# A nanobody interface with ribosome-binding factor A

The target is ribosome-binding factor A from Gammaproteobacteria: MPREFTRSDRVSDAIQRLLGQLIPQEIRDPRVGMVNINGVTVTRDMAYAKVYVTFVGMQDEQASLDAAAVLNKASGFLRTFLAKELSMRTVPKLQFIYDKSAIRGQELSFLIDRAIAEDREHHQDEDDLESGDDEAGNK

The starting nanobody, numbered sequentially like the target, is: EVQLVESGGGLVQPGGSLTLSCAASGFTFSSYAMAWYRQAPGKKRELVAYIGIRGRLSYMKSVKGRFTISRDNAKNSVYLQMNSLRAEDTAVYYCAADNFATDEFYWGQGTLVTVSS

Folding the sequences together gives this model.
């Protein structure tokens, strides 16, 4: 059998389908509005699920980041519902990420330029921990 | 022995309809989420429609409103009603069963759907 259907792949597909229905039904914060789920990536150890989203009709980047933050604050609630629907004891921790790559070509070009600059600067870094280290203070 | 046997594929004109059926045996059907996947030549397999153990339905965007998945736990069967068929729906369609709690996944041999004039 081809390796294409790992457990993480099947869980990613299920989470994407279920969240597409759960968010409109359960999240009533007006800042969220209508959400597109562009993709879900689940880590091999099943610890994390990155959920890439855009928000219908929302052109302000800060508004989209705020909406993603609302979803992240609701992630524990959404995770509990996913566990019930999938009959899993442990479901990956959800991280909602605003997907800038789905935006117009000019903004896509900017996103690509930014990613190239970051890659050139921090070639082997997994996370942005170096940026976060400076915020160890109370901020 | 676990078996998933798809049927109902064939050649149909654009705008036509087909009903796919999948008969399951060898496992506790009601404990599995059921799904239809499809694979066109040279393309990755994609999840077309999903029905959970509690009956929650979900569809890929391009088939929503045209396709309907249903299950009959008494007959150990899952169905895919395909309406308003388009050329891009041409693919081999696979029935799949997934128990996420036990990590048991099964799929059938597929049934060919060709949409062409």
């Amino acid at each position: 059998m081809p390796r294409e259907f790992t457990r993480s792949d099947r869980v990613s597909d299920a989470i994407q389908r279920l969240l597409g229905q759960l968010i409109p039904q359960e999240i009533r914060d007006p800042r969220v509005g209508m959400v597109n789920i562009n993709g879900v990536t689940v880590t091999r150890d099943m610890a994390y699920a990155k959920v890439y989203v855009t928000f219908v009709g929302m052109q302000d980047e800060q508004a989209s980041l705020d909406a993603a933050a609302v979803l992240n604050k609701a992630s524990g609630f959404l995770r509990t519902f996913l566990a019930k629907e999938l009959s899993m004891r442990t479901v990956p921790k959800l991280q909602f990420i605003y997907d800038k790559s789905a935006i117009r070509g000019q903004e896509l070009s900017f996103l690509i330029d930014r990613a190239i600059a970051e890659d050139r600067e921090h070639h082997q870094d997994e996370d942005d921990l170096e940026s976060g280290d400076d915020e160890a203070g109370n901020k | 022995e676990v078996q998933l046997v798809e049927s109902g594929g064939g050649l149909v004109q654009p705008g036509g309809s087909l009903t796919l059926s999948c008969a399951a045996s060898g496992f506790t059907f009601s404990s599995y989420a059921m799904a239809w996947y499809r694979q066109a030549p040279g393309k990755k397999r994609e999840l077309v429609a999903y029905i959970g153990i509690r009956g929650r339905l979900s569809y890929m965007k391009s088939v929503k409103g045209r396709f309907t998945i249903s299950r009959d736990n008494a007959k150990n069967s899952v169905y895919l009603q395909m309406n308003s068929l388009r050329a891009e729906d041409t693919a081999v369609y696979y029935c799949a069963a997934d128990n996420f709690a036990t990590d048991e996944f099964y799929w059938g041999q597929g049934t060919l759907v060709t949409v062409s004039s």

Every structure and binding effect here is a computed prediction, not a measurement.

## The CDR2 loop near target Lys84 and Gln21

The first round examines p.Arg54Asn, and the predicted result is parity with the starting design, which remains the running best. Binder Arg54 lies against target Lys84 and hydrogen-bonds to its backbone, whereas asparagine only grazes target Lys84 and Glu85. The arginine's contacts therefore seem to add little net benefit.

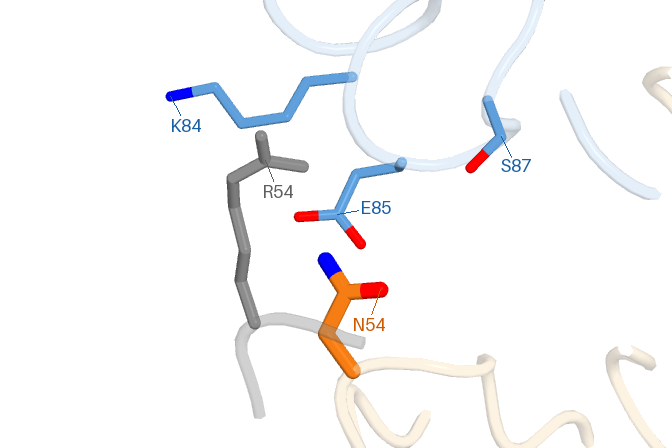
The p.Arg54Asn site, with the old side chain in gray, the new one in orange, and target Lys84, Glu85 and Ser87 in blue. In every panel, a dashed line is a polar contact in that particular model; the discussion ignores those that don't recur across predictions.

With p.Leu57Ile, the binder is predicted to hold the target more firmly, and the edit is carried forward. Either residue hydrogen-bonds to target Gln21 through its backbone, so the local contact does not explain the gain. Elsewhere, binder Lys61 acquires a hydrogen bond to target Asn36, which may reflect a shift in how the loop sits.

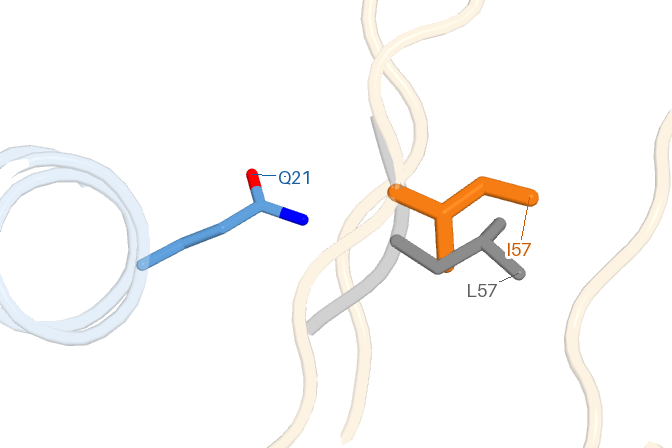
The p.Leu57Ile site beside target Gln21.

## The CDR3 loop

Variant p.Phe100Gln is predicted to be strongly affinity-lowering. Binder Phe100 nestles among target Arg10, Val11, Ala14, Leu86 and Met88, while its backbone hydrogen-bonds to target Arg7. The glutamine variant yields no reliable bound structure. A polar amide is probably a poor substitute for a ring in these largely nonpolar surroundings.

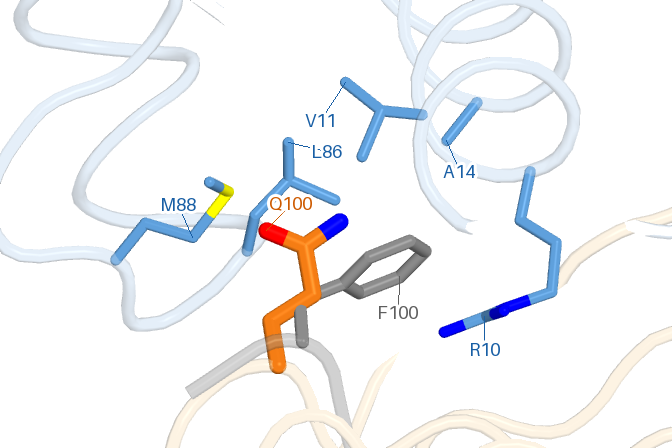
The p.Phe100Gln variant laid onto the earlier design's pose, with target Arg10, Val11, Ala14, Leu86 and Met88.

Next p.Ala101Asp is examined, and modelled binding is greatly diminished. Binder Ala101 rests against target Ser87, but with aspartate the binder cannot be placed with confidence. A site that suits a methyl group may lack the room, or the access to water, that a carboxylate needs.

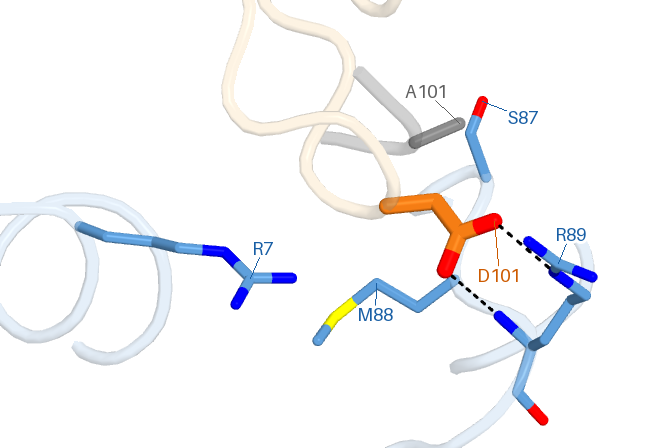
The p.Ala101Asp site with target Arg7, Ser87, Met88 and Arg89.

Against the running best, p.Phe105Glu is predicted to make a far poorer binder. Binder Phe105 lies against target Phe5 and Arg10, and no dependable complex emerges with glutamate. Although an acid could in principle pair with that arginine, this apparently cannot make up for the lost aromatic surface.

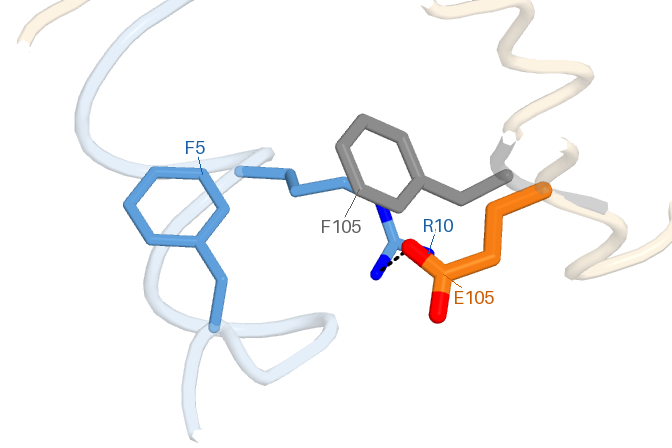
The p.Phe105Glu site with target Phe5 and Arg10.

With p.Phe105Asn in place, the binder is expected to underperform the running best. Asparagine still meets target Arg10 but loses target Phe5, and binder Asp98 no longer packs against that arginine. The phenylalanine ring thus seems both to cover target Phe5 and to support the packing next to it.

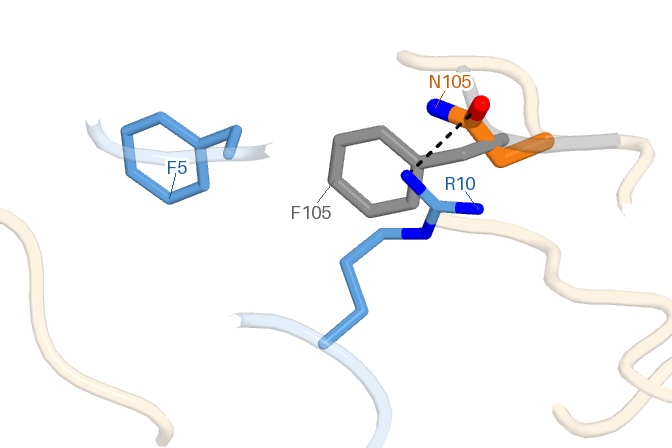
The p.Phe105Asn site with target Phe5 and Arg10.

## Around the target's arginines

The next round examines p.Ser58Arg, and the computed result is a large loss relative to the running best. Binder Ser58 sits against target Arg17 and hydrogen-bonds to its backbone. The variant has no convincing bound arrangement, plausibly because a long cationic side chain crowds the helix and approaches a like charge.

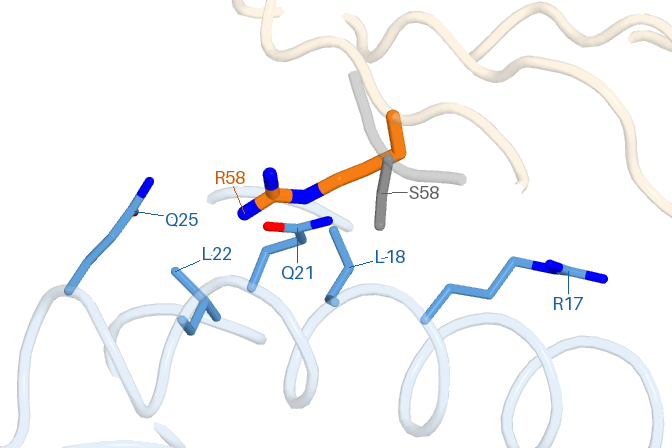
The p.Ser58Arg site with target Arg17, Leu18, Gln21, Leu22 and Gln25.

With p.Phe105Gln, the binder is predicted to hold the target far less firmly. The ring that spans target Phe5 and Arg10 is gone, and the binding geometry becomes uncertain. Since glutamine is neutral, charge alone is unlikely to account for the earlier glutamate result. The contacts do not explain why asparagine costs less than either.

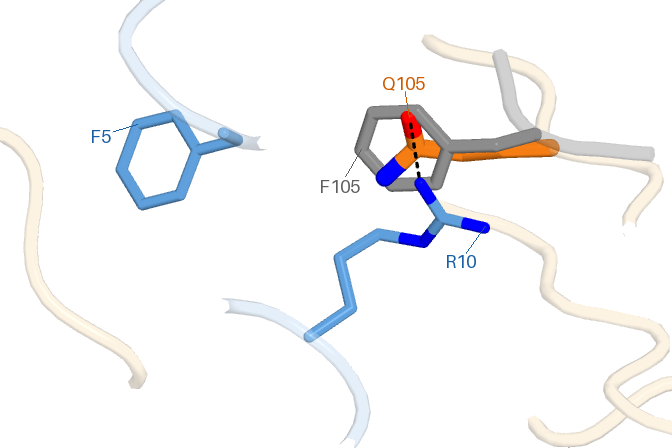
The p.Phe105Gln site with target Phe5 and Arg10.

Variant p.Asp103Gln is modelled as affinity-lowering. In the running best, binder Asp103 forms salt bridges with target Arg7 and Arg10. Glutamine stays against the former but forms neither bridge, which suggests that the negative charge matters.

The change also reaches other binder residues. Leu47 loses its contact with target Asp13 and its backbone hydrogen bond to target Arg17. Binder Tyr50 settles against that arginine, binder Ser58 shifts its hydrogen bond from the arginine's backbone to its side chain, and binder Arg54 nears the like charge of target Lys84.

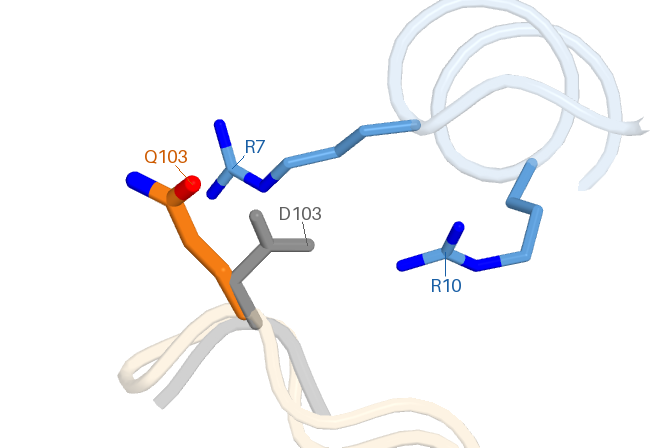
The p.Asp103Gln site with target Arg7 and Arg10.

## The target's helices and adjoining loops

Here p.Arg56Asn is examined, and predicted binding is diminished. Binder Arg56 stretches across target Leu18, Gln21 and Glu85, with hydrogen bonds to target Gln21 and Gln25 and a salt bridge to the glutamate. Asparagine touches and hydrogen-bonds to target Glu85 alone, so it is probably too short to span this surface.

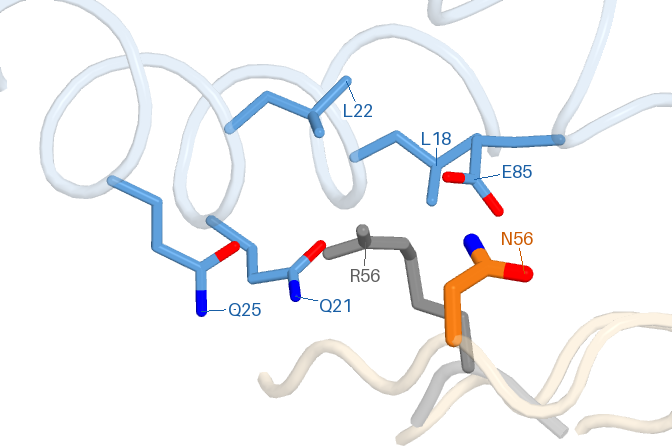
The p.Arg56Asn site with target Leu18, Gln21, Leu22, Gln25 and Glu85.

Against the running best, p.Phe105Pro is predicted to leave a much poorer binder. No trustworthy complex remains to show what replaces the contacts with target Phe5 and Arg10. Proline may distort the backbone, but the simplest reading of all the losses at this position is that the aromatic ring is missed.

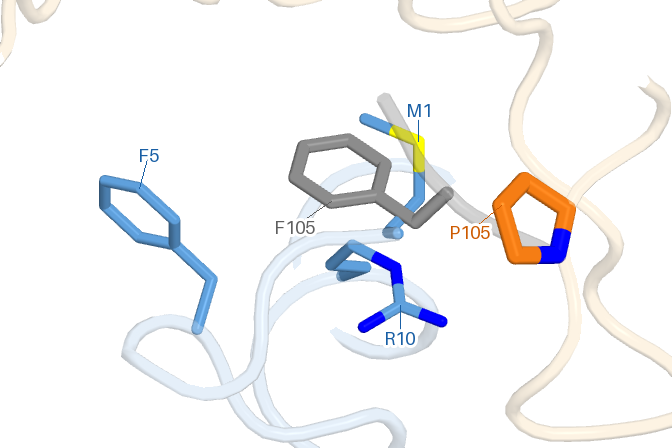
The p.Phe105Pro site with target Met1, Phe5 and Arg10.

With p.Tyr59Phe in place, the modelled binder appears to match the running best, and the edit is not kept. Both rings merely brush target Arg17, so the tyrosine hydroxyl seems to contribute little to recognition.

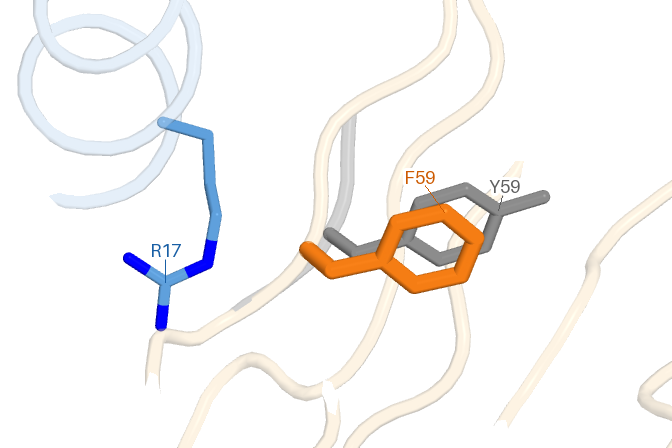
The p.Tyr59Phe site beside target Arg17.

For p.Ile53Val, the predicted result is parity with the running best, which stays unchanged. Binder Ile53 makes only glancing contact with target Ser87, and valine makes no consistent contact with the target. In this design there is apparently little to lose by trimming one carbon.

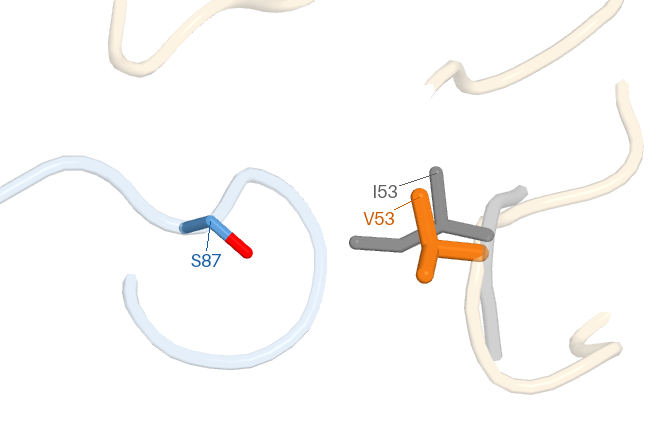
The p.Ile53Val site beside target Ser87.

With p.Phe100Trp, the binder is expected to hold the target far less firmly. Phenylalanine fits among target Arg10, Val11, Ala14, Leu86 and Met88, whereas the tryptophan variant finds no well-defined placement. Taken with the glutamine result, this suggests a pocket that selects for size and shape as well as nonpolar character.

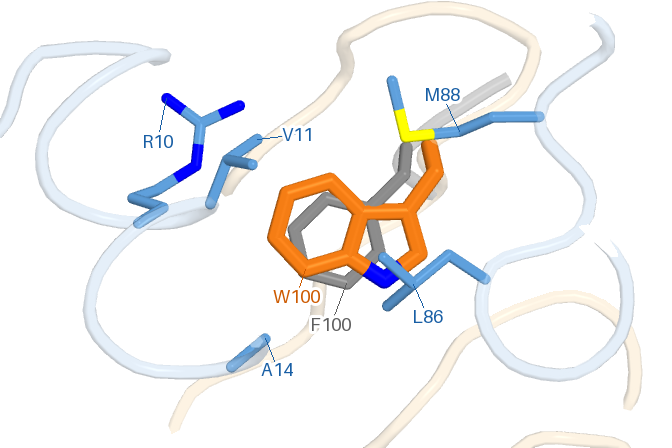
The p.Phe100Trp variant laid onto the earlier design's pose, with target Arg10, Val11, Ala14, Leu86 and Met88.

## CDR2 between target Glu85 and Arg17

Variant p.Arg54Ser is predicted to be affinity-lowering. In the running best, binder Arg54 only skims target Lys84, while serine makes a hydrogen bond to target Glu85. These contacts do not explain the loss, particularly as asparagine is tolerated in the starting design. An added hydrogen bond does not guarantee a gain.

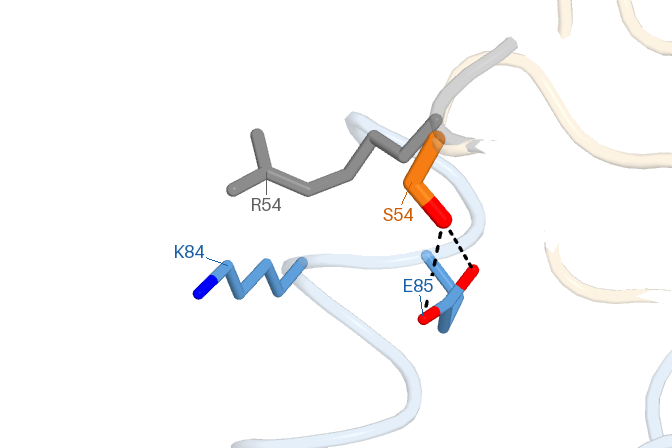
The p.Arg54Ser site with target Lys84 and Glu85.

Next p.Arg56Phe is examined. Predicted binding is enhanced, and the variant becomes the running best. Phenylalanine gives up the arginine's hydrogen bonds and salt bridge, but keeps the packing against target Leu18, Gln21 and Glu85 and adds target Arg17. Binder Ile53 also closes onto target Ser87, and binder Arg54 onto target Glu85.

In exchange, binder Leu47 loses contact with target Asp13, and both it and binder Ser58 lose hydrogen bonds to target Arg17. Read alongside the loss with the short, polar asparagine, the result suggests that covering this surface matters more than making polar bonds to it.

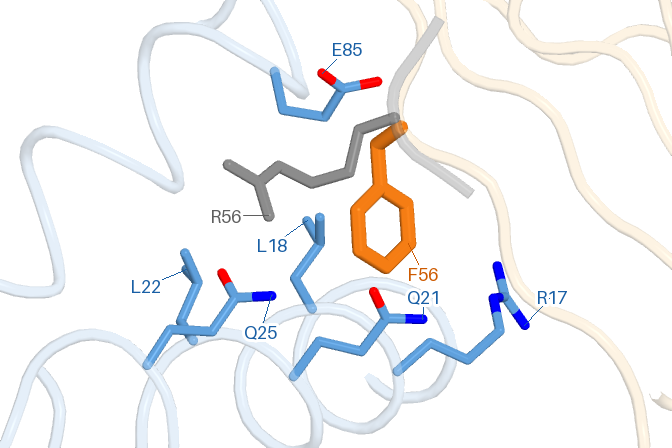
The p.Arg56Phe site with target Arg17, Leu18, Gln21, Leu22, Gln25 and Glu85.

Against the running best, p.Ser58Gly is predicted to make a far better binder, and the edit is kept. Serine presses on target Arg17, whereas glycine scarcely meets target Arg17 and Leu18. The new contacts lie elsewhere: binder Leu47 regains target Asp13 and its backbone hydrogen bond to target Arg17, and binder Tyr50 reaches target Ala14. Binder Phe100 leaves that alanine, and binder Ile57 loses its backbone hydrogen bond to target Gln21.

Removing the side chain may give the loop the room or flexibility to settle against the helix, an inference that also fits the large loss with arginine. Glycine is tested only with binder Phe56 and Ile57 present, so its benefit may depend on them.

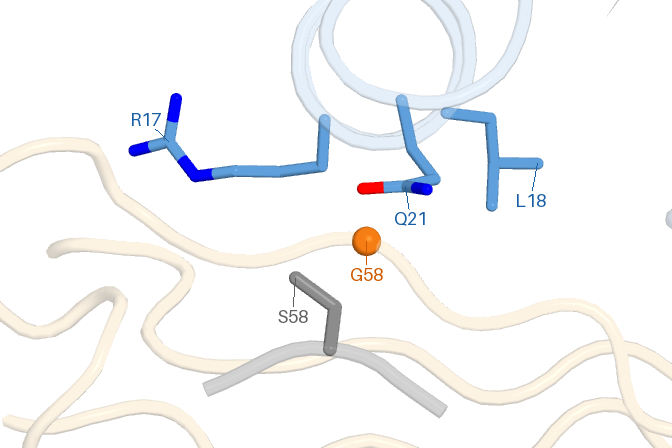
The p.Ser58Gly site with target Arg17, Leu18 and Gln21.

## The whole interface

The best design overall carries p.Arg56Phe, p.Leu57Ile and p.Ser58Gly: EVQLVESGGGLVQPGGSLTLSCAASGFTFSSYAMAWYRQAPGKKRELVAYIGIRGFIGYMKSVKGRFTISRDNAKNSVYLQMNSLRAEDTAVYYCAADNFATDEFYWGQGTLVTVSS

It is predicted to bind far better than the start, and its interface is modelled with confidence. In this complex, binder Phe56 lies against target Gln21, Leu22, Gln25, Phe81 and Glu85, and the backbone of binder residues 53 to 56 hydrogen-bonds to that glutamate. Binder Tyr50 covers target Ala14, Leu18 and Leu86. The binder's framework residues Tyr37, Arg45 and Trp107 join its Phe105 around target Phe5.

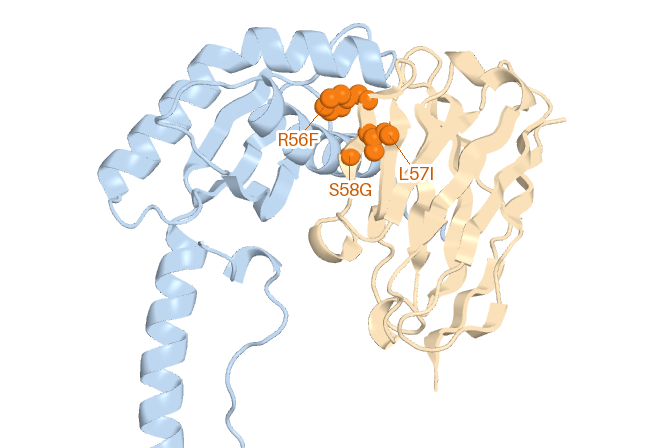
The final complex, with the target in pale blue, the binder in pale orange, and side chains that differ from the start as orange spheres.

The predictions favor a binder anchored by CDR3. Phenylalanine at binder position 100 fills the pocket by target Val11, Leu86 and Met88, and another at 105 spans target Phe5 and Arg10. Aspartate at binder position 103 pairs with target Arg7 and Arg10, and alanine is preferred to aspartate at 101. In CDR2, they favor a broad nonpolar ring at 56, isoleucine at 57 and glycine at 58, while the conservative edits at 53 and 59 make little difference.

They argue against polar or larger replacements at binder position 100, polar residues or proline at 105, and removal of the charge at 103. They likewise disfavor serine at 54, a short polar side chain at 56, and a bulky cation at 58 beside target Arg17.